Review of a minibinder against an Acidiferrobacteraceae nitroreductase domain-containing protein

The target was a nitroreductase domain-containing protein from an Acidiferrobacteraceae bacterium.

Target sequence: MTNETLQIIKTRRVVRMMTGEPVARTNIEQILEAARWAPVGGNQRFLRFVVAEDPKLINLIRMVSPGMIQRPQVIITICADWDKFRKNKVKGHDRSSYIDVGTAMQTMLLASHSLELGSGPVTSFNKISVGIMLNLPSHVTPELMVCVGHPASGYQMPMAPKQKITWESLVDWGRVS

Starting binder, 72 residues: YIFTFKDFLEMMESISEAITGAKNFIKYAKKYQKKLESFAEEFQENKGDPEKLEELAKKIRAFMKELYKEIQ

The predicted pose of the binder on its target:
């Protein structure tokens, strides 16, 4: 018996080669709806999502994003709204804010894969530059970008990591021994 | 004439389109990443100062001229 959720988790990989075919707006909406269902710390919503579809904007973002080797048709930027964060939780960069960004990010990656789209996260970019390019208010910062596109025809992902890591090797039961 | 945010974005988009269209895109993107970042930072630092923004515009135009010669 095959668990579809576990199969999506196990088979999702970063896609680095994309065809350039447009991503349907309905697919983008499904990915964003999935992100809305991602858990958030303290049931507080401070994340904002900025969707870039315009090729000129995407090209510009790529110039300041050295981790973005893809040529995506969509960039979804996960932003933190610090005004909403302060109103609803403790001030400053809270550990939970980074957890919520990562949770939304992974939810979008899994949703993209389930829709037969390729995706990849980007954390290496200049925040000031991206904030200006997206015209973000000063209280909103870009924290992570998700690239989305159609996987290139004939693209072959590595079947497995170069080093085989078992889940058992990552786990201590009870206490670290 | 006043150098606006829209003018700035149009210049930056032209630069990125030229680099994206170059045969060795990765080389030029890496080479000029810091320069593009510095233009964006200078724009943000000098909002509300038309004279400094015009100096920035001159810097960007000079850079564009040299870039287009280099990547043809």
């Amino acid at each position: 018996m095959t668990n579809e959720t576990l199969q999506i988790i196990k088979t999702r990989r970063v896609v680095r080669m994309m065809t350039g075919e447009p991503v349907a707006r309905t697919n983008i909406e499904q990915i964003l709806e999935a992100a809305r269902w991602a858990p958030v710390g303290g049931n507080q919503r401070f994340l904002r999502f900025v969707v870039a579809e315009d090729p000129k904007l995407i090209n510009l973002i790529r110039m300041v994003s050295p981790g973005m080797i893809q040529r995506p048709q969509v960039i979804i930027t996960i932003c933190a709204d610090w005004d909403k964060f302060r109103k609803n939780k403790v001030k400053g960069h809270d550990r939970s804010s980074y957890i919520d960004v990562g949770t939304a990010m992974q939810t979008m990656l899994l949703a993209s894969h389930s829709l037969e789209l390729g995706s990849g996260p980007v954390t290496s970019f200049n925040k000031i530059s991206v904030g200006i390019m997206l015209n973000l208010p000063s209280h909103v910062t870009p924290e992570l970008m998700v690239c989305v596109g159609h996987p290139a025809s004939g693209y072959q992902m590595p079947m497995a990591p170069k080093q085989k890591i078992t889940w058992e090797s990552l786990v201590d039961w009870g206490r670290v021994s | 004439y006043i150098f606006t945010f829209k003018d700035f974005l149009e210049m930056m988009e032209s630069i990125s389109e030229a680099i994206t269209g170059a045969k060795n895109f990765i080389k030029y993107a890496k080479k000029y990443q810091k320069k593009l970042e510095s233009f964006a930072e200078e724009f943000q630092e000098n909002k509300g100062d038309p004279e400094k923004l015009e100096e920035l515009a001159k810097k960007i135009r000079a850079f564009m001229k040299e870039l287009y010669k280099e990547i043809q």

Every structure and every shift in binding described here was predicted, and none was measured.

With F5->Y, in its first helix, the binder was expected to bind more tightly than the starting design. F5 had rested against the target's I132 and N135. Tyrosine kept both contacts and added a hydrogen bond to the I132 backbone, so its hydroxyl probably supplied the gain. This mutant became the current lead.

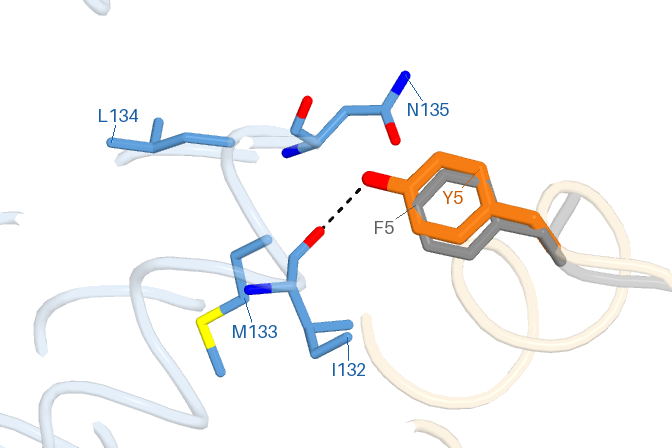
F5->Y beside target I132 and N135, with the old side chain in gray, the new one in orange and target residues in blue. Dashes in these pictures mark polar contacts in a single prediction; the text follows the consensus of the predictions, so the two can differ.

The predicted outcome for A29->R, in the second helix, was a gain over the current lead. Alanine had only grazed target M63. Arginine lay against M63 and P66 and hydrogen-bonded to the target backbone at R62 and M68, although binder E41 lost a hydrogen bond to target N126. A long side chain tipped with donors seemed well suited to these backbone carbonyls, and the change was kept.

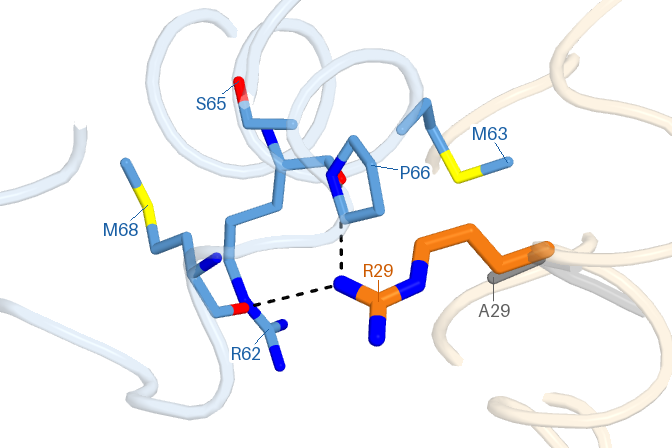
A29->R with target R62, M63, P66 and M68.

Upon A40->K, in the second helix, the complex was predicted to form far less readily. A40 had sat against target S129, but the mutant could not be placed on the target with confidence, so its contacts were unknown. A long, charged side chain may have been hard to bury there. Alanine stayed.

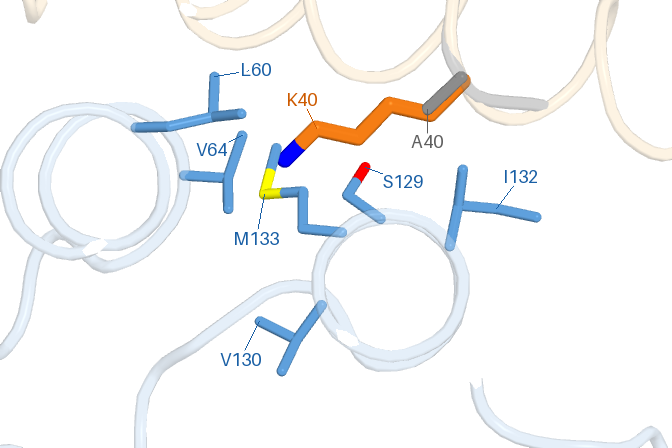
A40->K laid onto the earlier design's pose, among target V64, S129, I132 and M133.

What K47->I did to modelled binding was weaken it, and the change was dropped. Neither residue at this binder loop position made lasting contact with the target. Elsewhere, binder Q33 picked up target V64, but the contacts did not explain the loss.

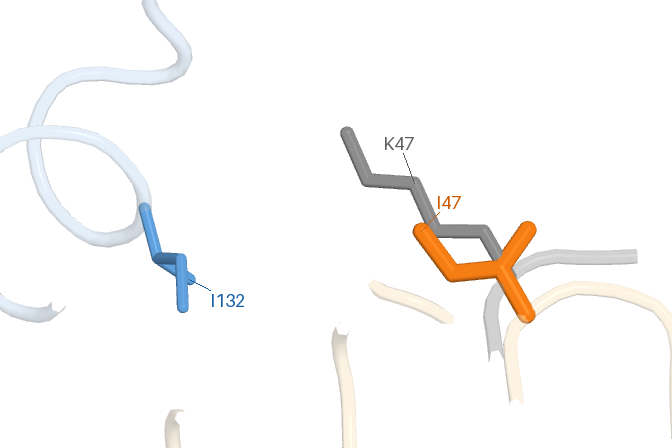
K47->I shown with target I132.

When Q33->G was applied in the second helix, computed binding stayed about the same. Glutamine had leaned on target P66, whereas glycine only brushed M63 and V64. Binder E37 and E41 gained hydrogen bonds to target N126, and binder Q44 met target I128, which may have offset the missing side chain. The current lead kept Q33.

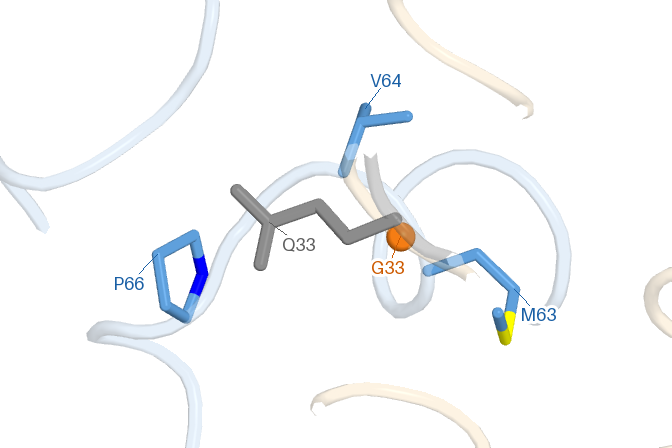
Q33->G near target M63, V64 and P66.

S16->A, compared with the current lead, was predicted to enhance affinity. In the first helix, serine had touched target N59, L60 and M63, and alanine retained N59 and L60. Binder E13 also gained contact with target L60, and binder Q33 with target V64. Alanine favors helices and brings no hydroxyl to a partly nonpolar patch, either of which could have helped. It joined Y5 and R29 in the current lead.

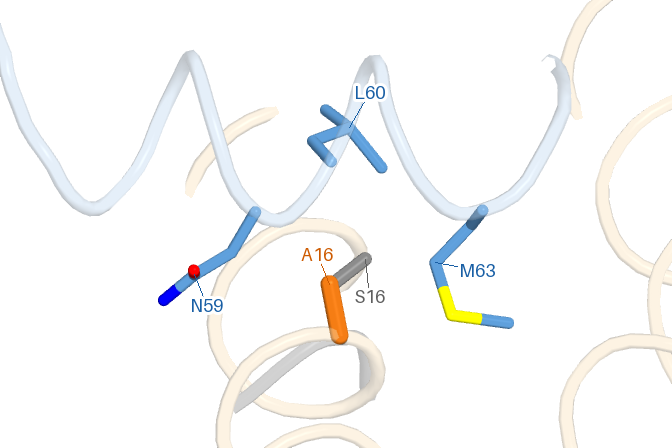
S16->A with target N59, L60 and M63.

With E41->K, the binder was expected to bind about as tightly as before. This second-helix glutamate had only skimmed target I128 and I132, and lysine skimmed I132 alone. The position seemed too peripheral for a charge reversal to matter, and the change was not kept.

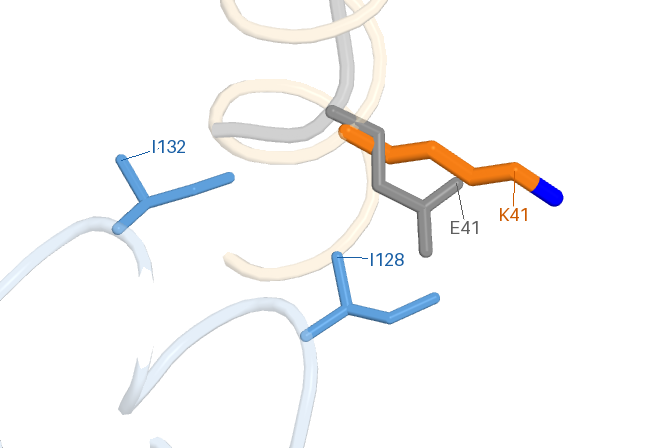
E41->K near target I128 and I132.

For E13->W, in the first helix, the computed outcome was a large loss against the current lead. Glutamate had contacted target K56 and L60 while lying near the like-charged D54. Tryptophan kept K56 and L60, but binder R29 lost target P66. The bulky ring may have disturbed how the binder sat, and E13 stayed.

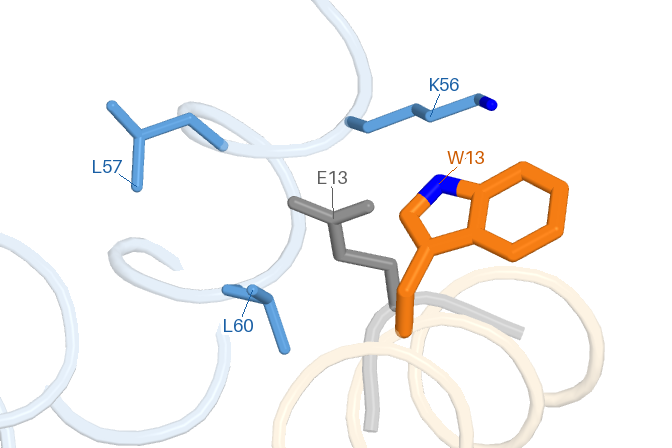
E13->W beside target K56, L57 and L60.

Upon R29->W, the modelled complex formed far less readily. In the current lead, arginine touched target M63 and P66 and hydrogen-bonded to the backbone of S65 and M68. Tryptophan preserved the packing but bonded to the target's R62 backbone instead, while several other contacts shifted. Nonpolar bulk apparently could not replace the bonds to the target loop, so arginine remained.

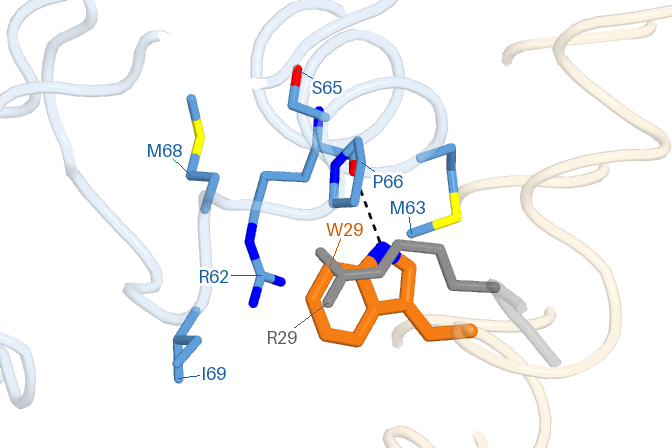
R29->W with target R62, M63, S65, P66 and M68.

The predicted effect of L36->N, in the second helix, was to weaken binding sharply. Leucine had lain against target M63, whereas asparagine touched V64 and hydrogen-bonded to S129. Despite some new contacts elsewhere, binder M12 lost target L60, and binder Y5 lost a hydrogen bond to the target's N135 backbone. A polar residue seemed a poor substitute for hydrophobic contact with methionine, and the mutant was set aside.

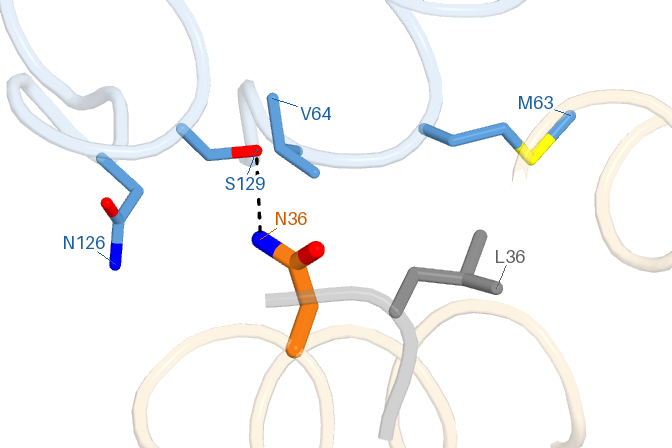
L36->N among target M63, V64, N126 and S129.

When R29->N was applied, the hold on the target was expected to weaken greatly. Asparagine still touched target M63 but lost P66 and the backbone bonds to S65 and M68. Binder Y5 also lost its bond to target N135. Asparagine can donate hydrogen bonds, but it was probably too short to reach the loop. The current lead stood.

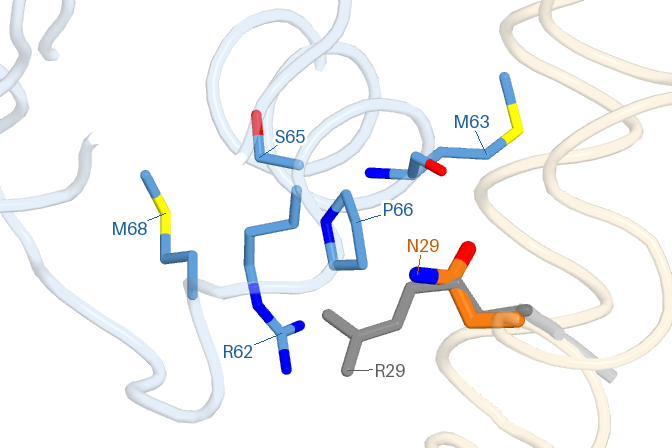
R29->N with target M63, S65, P66 and M68.

E37->D, compared with the current lead, was predicted to reduce affinity markedly. This second-helix glutamate had rested on target V64 and N126. Aspartate gained hydrogen bonds to N126 and S129 but no longer reached V64. Since the charge was unchanged, side-chain length seemed to matter more than the added bonds, and E37 was retained.

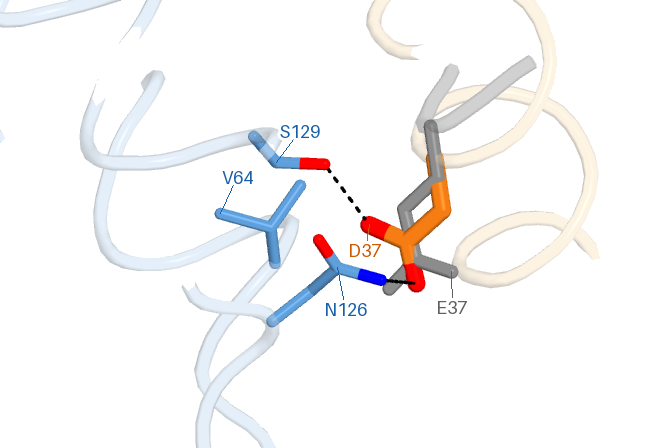
E37->D beside target V64, N126 and S129.

With A40->L, the binder was expected to bind roughly as tightly as the current lead. Leucine kept alanine's contacts with target S129 and I132 and added M133, while binder Q33 lost target P66. The site appeared to accept this larger nonpolar residue without rewarding it, so alanine stayed.

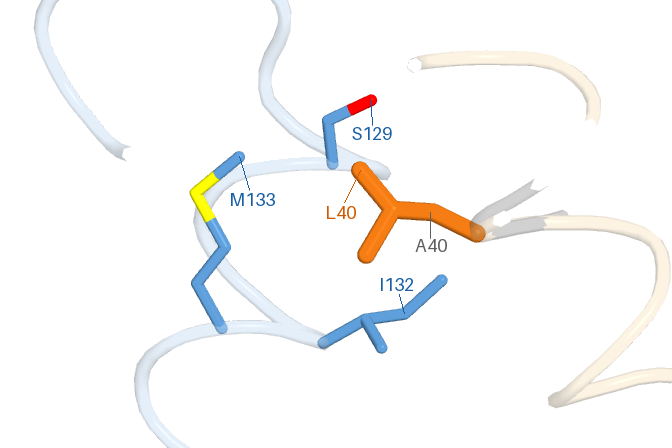
A40->L with target S129, I132 and M133.

The modelled outcome for E37->M was a heavy loss, and it was not carried forward. Methionine kept target V64 and N126 and added P66. Among other shifts, binder R29 lost P66 and binder E13 lost target L60. Taken with the aspartate mutant, this suggested that the position needed both glutamate's reach and its carboxylate, though the contacts showed no steady partner for that charge.

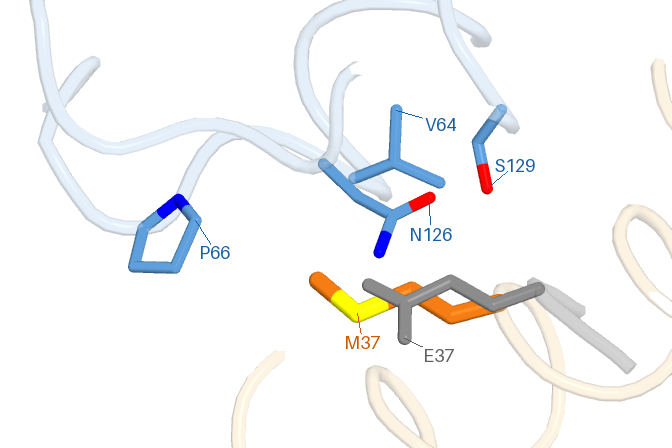
E37->M near target V64, P66 and N126.

Upon E13->L, the complex was predicted to form about as readily. Leucine kept target K56 and L60 and removed the like charge near D54, while binder Y5 lost its bond to the target's N135 backbone. The acid thus seemed dispensable, which pointed to size or shape as tryptophan's problem. The current lead kept E13.

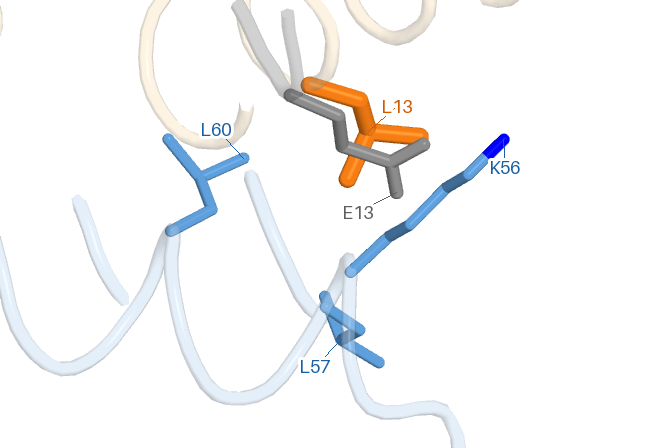
E13->L beside target K56, L57 and L60.

What R29->K did to predicted binding was weaken it, though less than tryptophan or asparagine had. Lysine hydrogen-bonded to the target backbone at R62, S65 and M68 but gave up arginine's contact with M63 and P66. Arginine, with its flat guanidinium group, probably did better by bonding and packing at once, and it was kept.

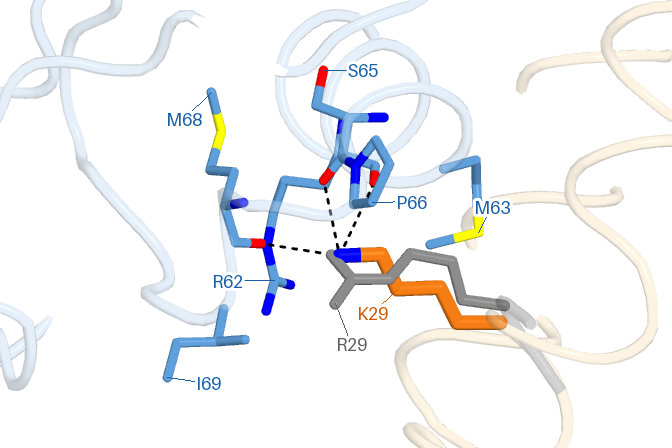
R29->K with target R62, M63, S65, P66 and M68.

When A40->I was applied, binding was expected to weaken, and the change was dropped. Isoleucine touched target S129 and I132 as alanine had. Binder T20 gained a hydrogen bond to target N59, and binder E13 lost target L60. These contacts explained little, but since leucine was tolerated, isoleucine's branching next to the helix backbone may have fitted poorly.

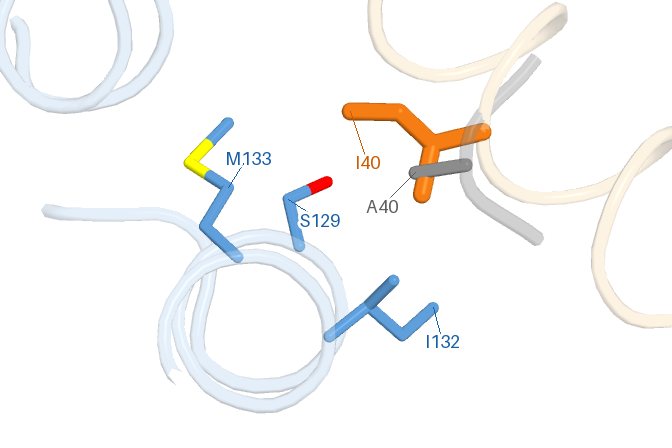
A40->I with target S129, I132 and M133.

The best design overall carried F5->Y, S16->A and A29->R. It was predicted to bind far better than the starting design, and its interface was modelled with confidence.

Final binder: YIFTYKDFLEMMESIAEAITGAKNFIKYRKKYQKKLESFAEEFQENKGDPEKLEELAKKIRAFMKELYKEIQ

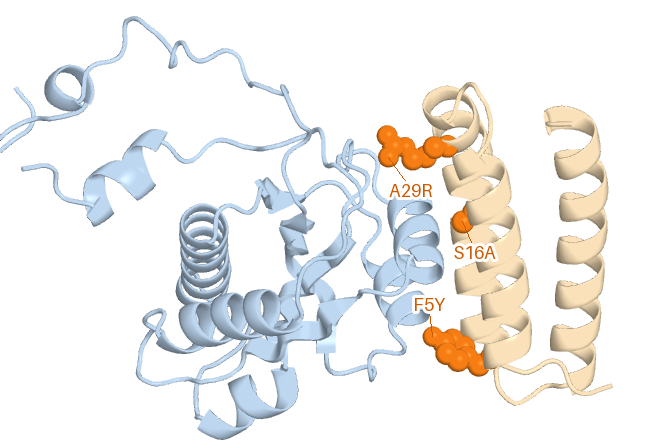
The whole final complex, with the target in pale blue, the binder in pale orange and the side chains from F5->Y, S16->A and A29->R as orange spheres.

The predictions favored a binder whose first two helices covered the target from K56 to M68 and from N126 to N135, with side chains bonding to the target backbone in both regions. Binder position 29 did best with arginine, which reached the backbone of target S65 and M68 while resting on M63 and P66. Position 5 preferred tyrosine to phenylalanine beside target I132 and N135. The models also favored a small alanine at binder position 16 against target N59 and L60, a hydrophobic leucine at 36 against target M63, and glutamate at 37 against target V64 and N126. Binder M12, I19, T20, F25 and Q44 also lined the interface but were never varied.

In the binder, leucine at 13 or 40, glycine at 33 and lysine at 41 were each tolerated without predicted gain. The predictions argued against tryptophan at 13, lysine or isoleucine at 40, isoleucine at 47, and every replacement tried for R29, L36 and E37. At 36 and 37 in particular, they favored keeping the existing packing over trading it for new hydrogen bonds.